Client: My target is a C-type lectin domain-containing protein from Pancrustacea: MRTLAALVLLTAYHASPGKTECGNCVDESLPELNKYSMPIFKFKEKKYYLGIFFKANWFRASQYCRYHGMHLASISSQEENDKLEETIRNYGYSYEHFWVSGTDLAEEGQFFWMSTGRPITFTNWNVGEPNNFKYENGEEENCLELWDRDGKGLKWNDSACSFETYFVCEATP

The starting binder is a nanobody: EVQLVESGGGVVQPGGSLRLSCVASRITGLRAYSAWYRQTPGNQRDWLATIDRSGKTYYADSVKGRFTVSRDNAKNTVYLQMNSLRPEDTALYYCRDEHRSYWGQGTLVTVSS

Here is the predicted structure of the unmutated complex.
Amino acid sequence: MRTLAALVLLTAYHASPGKTECGNCVDESLPELNKYSMPIFKFKEKKYYLGIFFKANWFRASQYCRYHGMHLASISSQEENDKLEETIRNYGYSYEHFWVSGTDLAEEGQFFWMSTGRPITFTNWNVGEPNNFKYENGEEENCLELWDRDGKGLKWNDSACSFETYFVCEATP
Amino acid sequence: EVQLVESGGGVVQPGGSLRLSCVASRITGLRAYSAWYRQTPGNQRDWLATIDRSGKTYYADSVKGRFTVSRDNAKNTVYLQMNSLRPEDTALYYCRDEHRSYWGQGTLVTVSS
Repeated sequence: MRTLAALVLLTAYHASPGKTECGNCVDESLPELNKYSMPIFKFKEKKYYLGIFFKANWFRASQYCRYHGMHLASISSQEENDKLEETIRNYGYSYEHFWVSGTDLAEEGQFFWMSTGRPITFTNWNVGEPNNFKYENGEEENCLELWDRDGKGLKWNDSACSFETYFVCEATP
Repeated sequence: EVQLVESGGGVVQPGGSLRLSCVASRITGLRAYSAWYRQTPGNQRDWLATIDRSGKTYYADSVKGRFTVSRDNAKNTVYLQMNSLRPEDTALYYCRDEHRSYWGQGTLVTVSS
């Protein structure tokens, strides 16, 4: 275990490590968080990390967020969605896809925020979504991503949980 | 991820037409969305057109009515038919298979007299 936080990450001293105690709790197979400028931002009481340094499937992205004391984000209002869109655009990632914690893996058609356990009450799906498209290999679309599909803003799409893309972490309160 | 190769760019006069092709490096069986983008020097990439999993198409206002995206799944190819070209359409054109491709080098379209 090498801790913390901050990454956490890997870092070198900063405890300088071997530096001191729990060292850092970062999986060394993942990018060191403090090696790069961290895209952290806030909306109201919530803090977010924009995971733009590597792509991961929904499970690995969830693992990454949890390992760093966060979780995949939930979105409760249009204003929150707009802040995410603005931030993604300002970093130059407007046409990319971003995992958030929504899923209907527990019961098809019943999306909820896995990270909080709460039902989804605000929605911002692209027109015609979720459609639970079934691929030739039998895989279905059970995970929620953010994507500006048609130039009309950052909206929601259901996608195969095995697909690798960017992601949004949210700090755990 | 799947590599995509764009082709069909070139020099054309205003009012002319070009058809761009985007061929996937291999058949994967997991085709989601395909889209076309373009970029001019010093600017971000602009989205132009998308074709979804069911074949429904979406267009940016700047190209609606002039550009048509289509797909031939048997050939693993996506097309962009560009008609009534204007000097402002001069750009490097990219295709993507949304969850499965890198940005490639693109194909250059130049519209000039």

Where do they meet?

Consultant: Mostly on target loops, which present aromatics (Tyr95, Phe133, Tyr135, Phe163) among charged residues (Glu96, Glu129, Arg149, Asp150), and on Trp147 in a strand. The nanobody uses all three CDRs and some framework. Numbering is sequential along each chain. Every structure and outcome here is computed rather than measured. Each mutant is compared with the best design so far, the parent.

Client: In CDR1, binder Tyr33 hydrogen-bonds to target Glu129 and rests on Trp147 and Arg149. In CDR2, Tyr58 lies against target Arg149 and Asp150. How do Tyr33Val and Tyr58Phe together change binding?

Consultant: They leave predicted binding about as is, so the parent stays. Valine keeps only Trp147, while phenylalanine keeps both of Tyr58's partners. Neither hydroxyl seems indispensable.

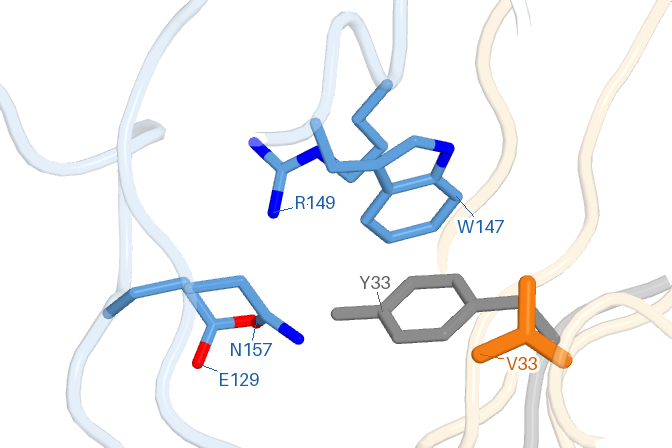
Tyr33Val near target Glu129, Trp147 and Arg149, with the old side chain gray, the new one orange and target residues blue. Here and below, any dashes link polar atoms that lie close in one sampled model; some don't hold up in repeat predictions, and the text doesn't count them.

Client: Consider Tyr33Arg alone, at that same spot by target Glu129, Trp147 and Arg149. Does it raise, lower or preserve binding?

Consultant: It lowers it, as modelled. Arginine forms salt bridges with target Glu129 and Glu141, but sits near the positive Arg149, and binder Arg53 loses its own bridge to Glu129. Repulsion and competition probably outweigh the gains.

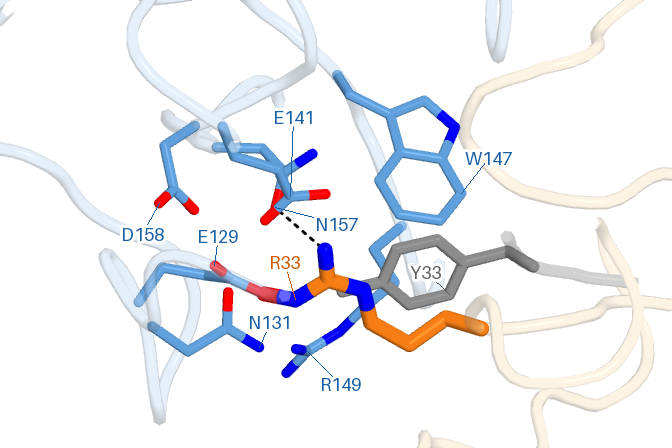
Tyr33Arg among target Glu129, Glu141, Trp147 and Arg149.

Client: Binder Arg53, in CDR2, bridges to target Glu129 and Glu141, hydrogen-bonds to Asn131 and touches Phe133. Where does Arg53Lys with Tyr33Phe land?

Consultant: Below the parent in the predictions. Lysine retains Glu141 and Phe133, and phenylalanine only Trp147. Both let go of Glu129, which may be the cost, though I can't apportion it.

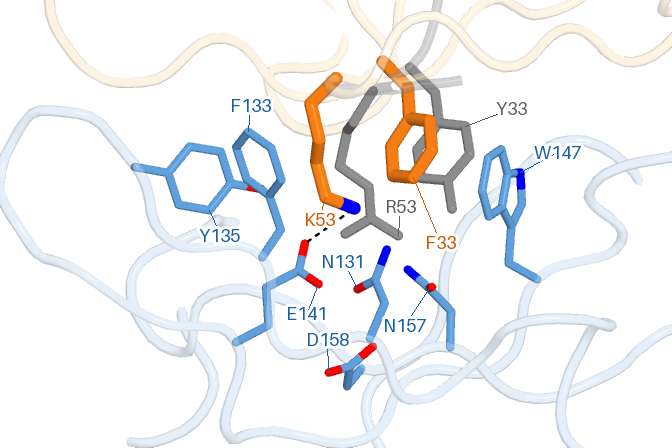
Arg53Lys and Tyr33Phe with target Asn131, Phe133, Glu141 and Trp147.

Client: Binder Gly29, in CDR1, only grazes target Glu136. With Gly29Leu plus Tyr58Phe, is binding tightened or loosened?

Consultant: Seemingly neither, by the prediction. Leucine finds no lasting partner, and Phe58 again lies on target Arg149 and Asp150, suggesting the ring suffices there. Neither replacement is kept.

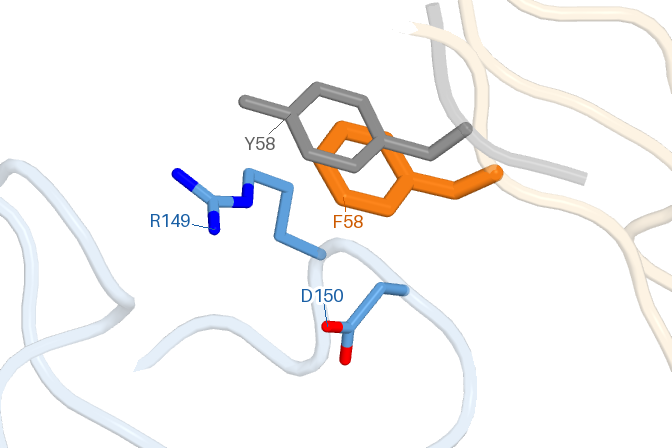
Tyr58Phe beside target Arg149 and Asp150.

Client: In CDR3, binder His99 hydrogen-bonds to target His97, Glu145 and Ser159 and touches Phe163. What do His99Pro and Gly29Ser do to binding?

Consultant: They boost predicted binding, and this mutant becomes the parent. The binder shifts: Pro99 settles on target Tyr135 and Phe163, and binder Ala32 reaches Phe133, though Ser29 has no stable contact. Packing on aromatics may repay the lost hydrogen bonds, and both replacements could stiffen their loops, but neither is isolated.

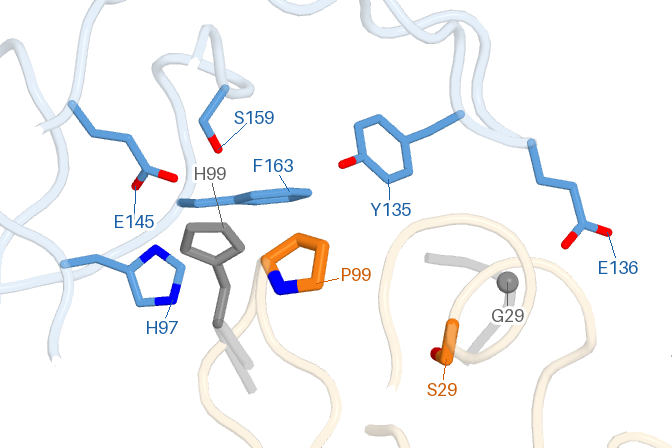
His99Pro and Gly29Ser near target His97, Tyr135, Glu145 and Phe163.

Client: Binder Arg53 now touches just target Phe133, and Arg100 in CDR3 lies on Tyr135 and Phe163. Do Arg53Leu and Arg100Tyr raise, lower or preserve binding?

Consultant: They are predicted to lower it. The binder moves again, with Leu53 still on Phe133 and Tyr100 holding only Phe163. Losing two positive charges near an acidic part of the target might contribute.

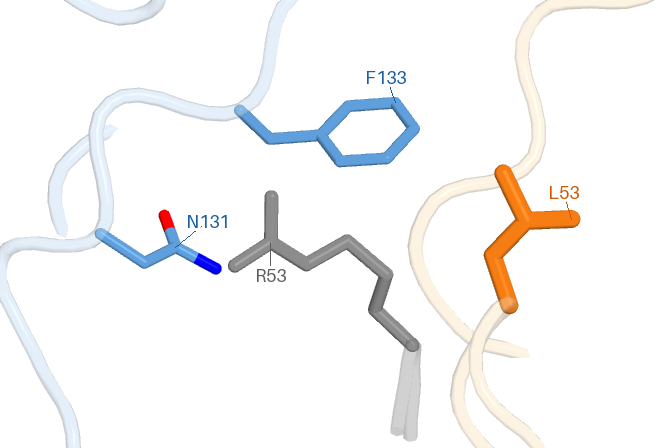
Arg53Leu by target Asn131 and Phe133.

Client: Binder Ala32, in CDR1, nestles against target Phe133 and Tyr135. Where does Ala32Met land?

Consultant: Far below the parent, as computed. Methionine keeps Tyr135 but loses Phe133, and the nanobody is displaced. I infer there is too little room for a long side chain.

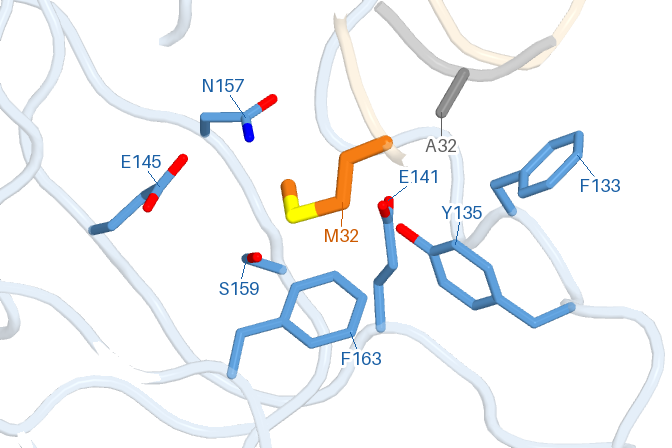
Ala32Met next to target Phe133 and Tyr135.

Client: Binder Pro99 rests on target Tyr135 and Phe163. With Pro99Lys, is binding tightened or loosened?

Consultant: Neither, it appears from the model, so proline stays. Lysine gives up Tyr135, keeps Phe163, and adds salt bridges to target Glu141 and Glu145 and a hydrogen bond to the Asp158 backbone. It looks like an even trade, perhaps because charged groups must shed water to pair.

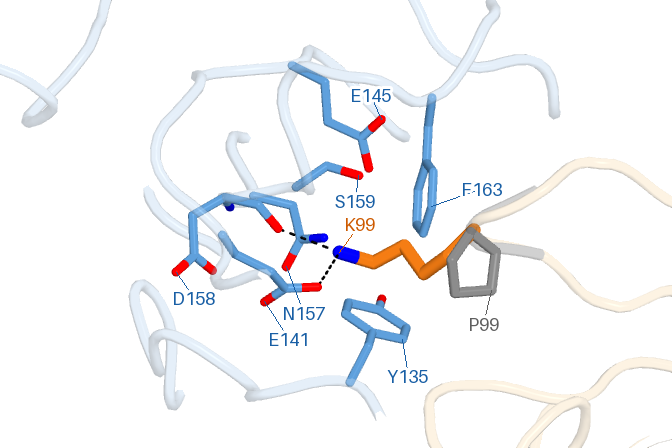
Pro99Lys with target Tyr135, Glu141, Glu145, Asp158 and Phe163.

Client: Binder Leu30, in CDR1, has no consistent contact with the target. How does Leu30Phe change binding?

Consultant: It boosts it in the predictions, giving a new parent. Phenylalanine has no consistent contact either, but its neighbor Ser29 gains target Phe163. The effect is probably indirect, through the shape of CDR1.

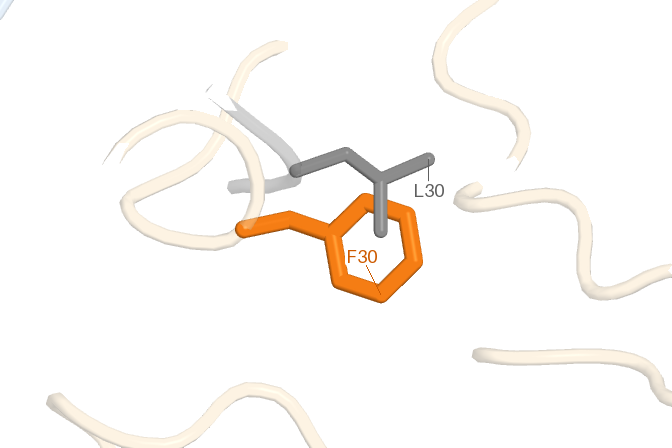
Leu30Phe, with no target residue close enough to draw.

Client: Binder Thr50, in CDR2, just brushes target Arg149, and Arg100 sits on Phe163. Consider Thr50Ile with Arg100Tyr: is binding raised, lowered or preserved?

Consultant: Lowered sharply, as modelled. Ile50 reaches target Trp147 and Tyr100 keeps Phe163, but binder Ser29 loses Phe163 and framework Gln44 loses target Gly92. Extra bulk may unsettle the fit, and either replacement could be responsible.

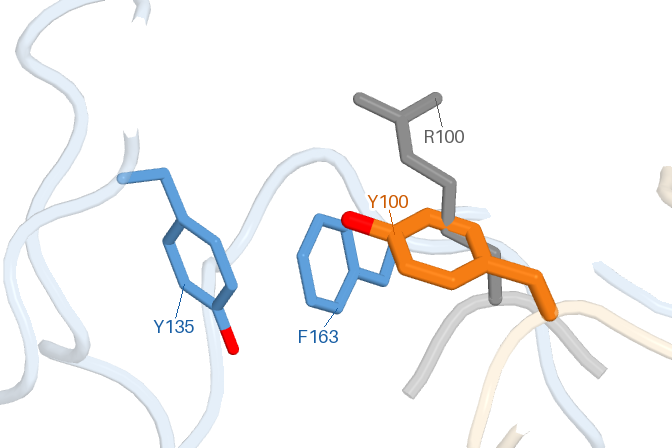
Arg100Tyr near target Tyr135 and Phe163.

Client: Binder Ile27, in CDR1, touches target Glu136, and Tyr33 still holds Glu129, Trp147 and Arg149. Where does Ile27Lys with Tyr33Lys land?

Consultant: Its predicted binding is far below the parent's. Lys27 touches Glu136 without a salt bridge. Lys33 bridges to Glu129, hydrogen-bonds to target Asn157 and keeps Trp147, but leaves Arg149. That echoes Tyr33Arg, hinting that positive charge suits this spot poorly, though Lys27 may share the blame.

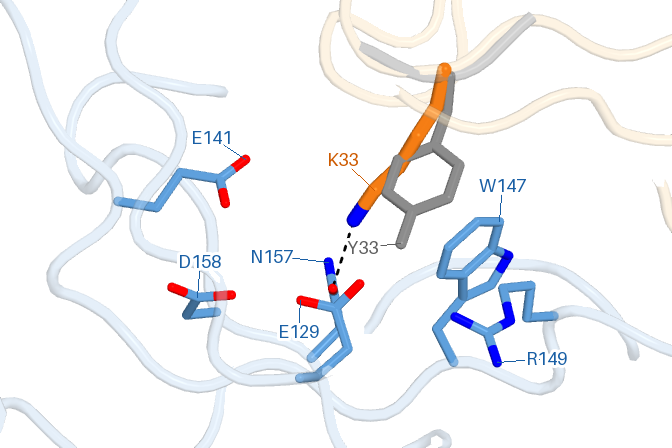
Tyr33Lys among target Glu129, Trp147, Arg149 and Asn157.

Client: Back to binder Thr50, at the edge of target Arg149, and Arg100, on Phe163. With Thr50Trp and Arg100Tyr, is binding tightened or loosened?

Consultant: Greatly loosened, by the look of the prediction. The model can't place this binder reliably, so I can't trust any new contacts. Tryptophan may be too large for position 50, but Arg100Tyr again clouds the cause.

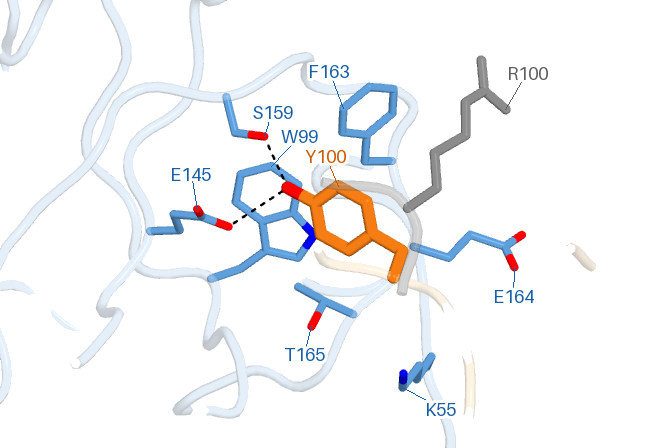
Arg100Tyr with target Lys55, Phe163 and Glu164.

Client: Binder Ser29 lies against target Tyr135 and Phe163. What do Ser29Asn and Arg100Lys do to binding?

Consultant: They erode predicted binding badly. Lys100 keeps arginine's contact with Phe163, whereas Asn29 leaves both rings and only skims target Glu136. That points toward position 29, without clearing the lysine.

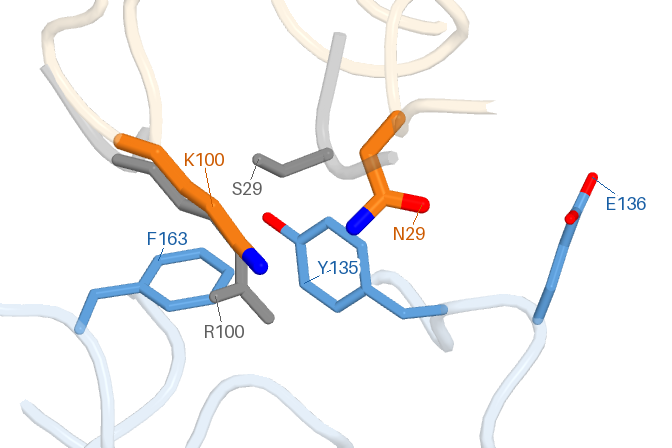
Ser29Asn and Arg100Lys by target Tyr135, Glu136 and Phe163.

Client: Binder Ser29 and Pro99 both touch target Phe163. Do Ser29Gly and Pro99Gly raise, lower or preserve binding?

Consultant: They lower it steeply, as computed. Gly29 loses its hold, Gly99 hardly reaches Phe163, and binder Ala32 and Gln44 lose target Phe133 and Gly92 respectively. Glycines offer little surface and probably slacken both loops.

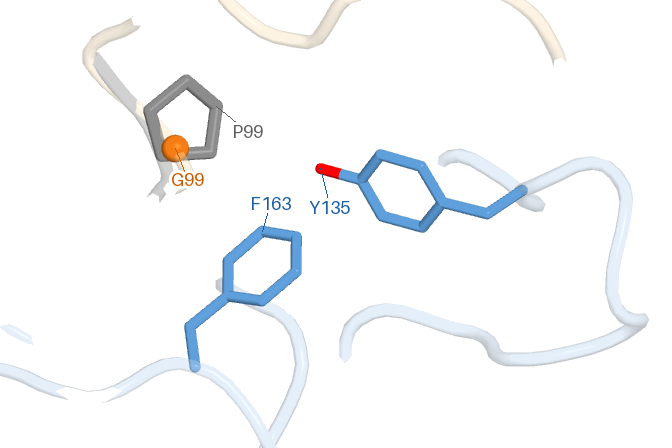
Pro99Gly near target Tyr135 and Phe163.

Client: Binder Ser34, in CDR1, has no regular target partner. In this parent, Arg53 hydrogen-bonds to target Asn131, touches Phe133 and bridges to Glu141. Where does Ser34Ala with Arg53Tyr land?

Consultant: Above the parent in predicted binding, and both replacements carry forward. Tyr53 lies on Asn131 and Phe133 without the salt bridge or hydrogen bond. A flat ring may suit that surface better than lysine or leucine did. Ala34 has no partner either, but could help from within the nanobody, so the credit is unresolved.

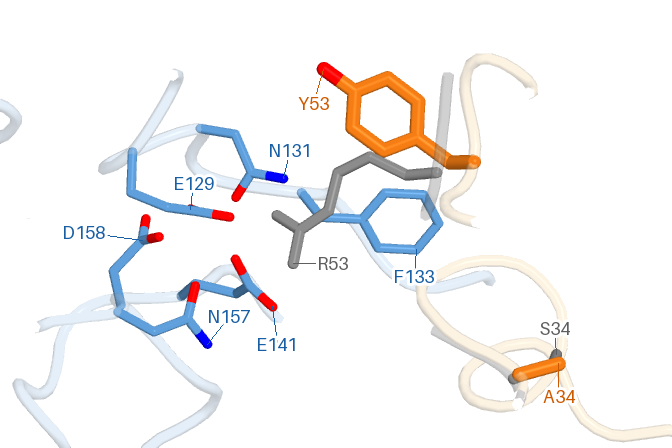
Arg53Tyr and Ser34Ala with target Asn131, Phe133 and Glu141.

Client: Binder Ser29 still meets target Tyr135 and Phe163, and Ser101 in CDR3 grazes Lys55 and His97. With Ser29Phe and Ser101Lys, is binding tightened or loosened?

Consultant: Much loosened, going by the model, which finds no dependable arrangement. Phenylalanine might crowd the target's rings, or lysine might repel Lys55, but both are guesses.

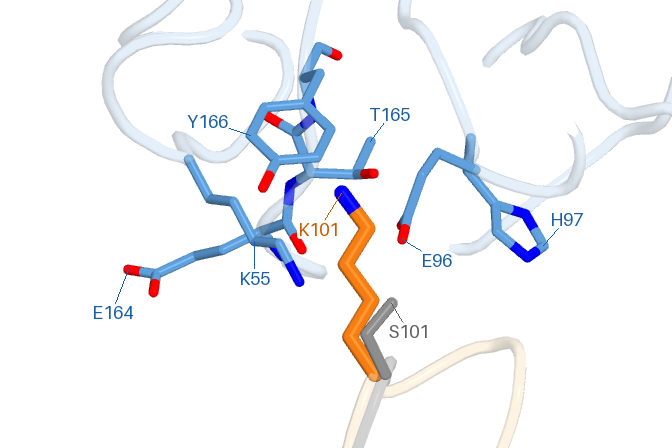
Ser101Lys, laid onto the parent's pose, near target Lys55, Glu96 and His97.

Client: Binder Ser29 and Ala32 share target Tyr135, and Ala32 also touches Phe133. How do Ser29Gly and Ala32Pro change binding?

Consultant: They are expected to erode it. The compact proline keeps both rings, while Gly29 again loses Tyr135 and Phe163. That loss is a plausible cause, though proline could also strain the loop.

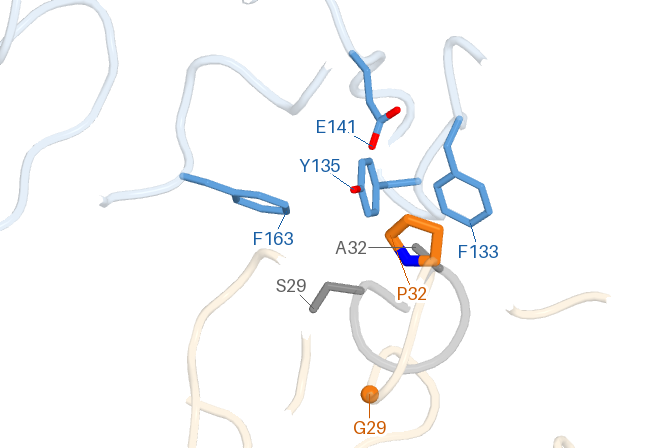
Ala32Pro and Ser29Gly beside target Phe133, Tyr135 and Phe163.

Client: Binder Glu98, in CDR3, hydrogen-bonds to target His97 and Trp147 and leans on the latter, while Thr50 skims Arg149. Consider Glu98Asp with Thr50Phe. Is binding raised, lowered or preserved?

Consultant: Lowered a great deal, as predicted. Phe50 lies on Trp147 and Arg149, but the binder shifts and Asp98 holds nothing steadily. Aspartate may be too short, or phenylalanine may push it out of reach.

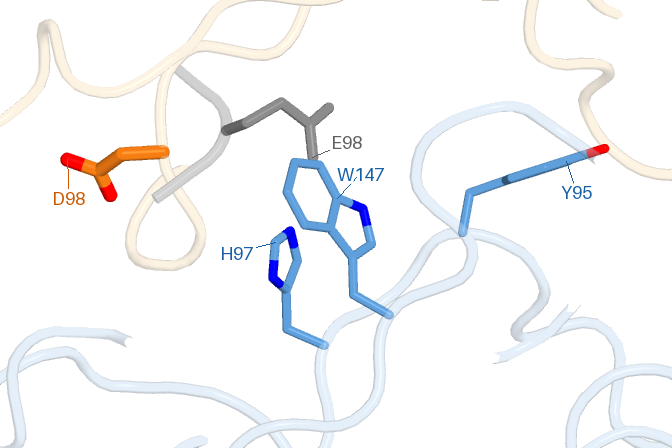
Glu98Asp near target Tyr95, His97 and Trp147.

Client: Which design is best overall?

Consultant: The one carrying Gly29Ser, Leu30Phe, Ser34Ala, Arg53Tyr and His99Pro. Its predicted binding is far better than the start's, with a confidently modelled interface.

Its sequence is: EVQLVESGGGVVQPGGSLRLSCVASRITSFRAYAAWYRQTPGNQRDWLATIDYSGKTYYADSVKGRFTVSRDNAKNTVYLQMNSLRPEDTALYYCRDEPRSYWGQGTLVTVSS

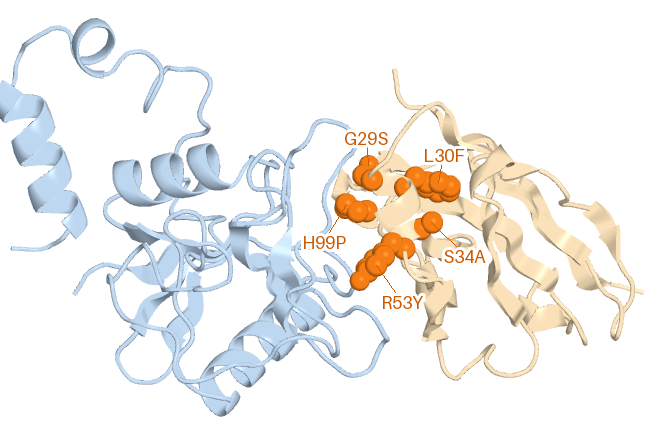
The whole final complex, with the target pale blue, the binder pale orange and side chains that differ from the start as orange spheres.

Client: So what does this target want from a binder?

Consultant: The predictions favor close packing on its Phe133, Tyr135 and Phe163. On the binder, that means small side chains at 29 and 32, serine and alanine here, with phenylalanine at 30 apparently shaping the loop. They favor tyrosine at 53, alongside Ala34, and proline or lysine at 99, with Arg100 beside it.

Around target Trp147 and Arg149, they favor an uncharged residue at binder position 33, a modest one such as threonine at 50, and an aromatic ring at 58. Binder Glu98 reaches target His97 and Trp147 and looks worth keeping. Binder Arg96 pairs with target Glu96, and framework Tyr37, Gln44, Trp47 and Asp61 add contacts around target Gly92, Tyr95 and Asp150 to Lys152, though these positions are untested.

The clearest things to avoid in the binder are a long side chain at 32 and arginine at 33. Bulk at 50, tyrosine at 100 and giving up Ser29 also fare poorly, but only paired replacements show it. Throughout, new salt bridges alone don't improve predicted binding, and the gains seem to come from fit and loop shape.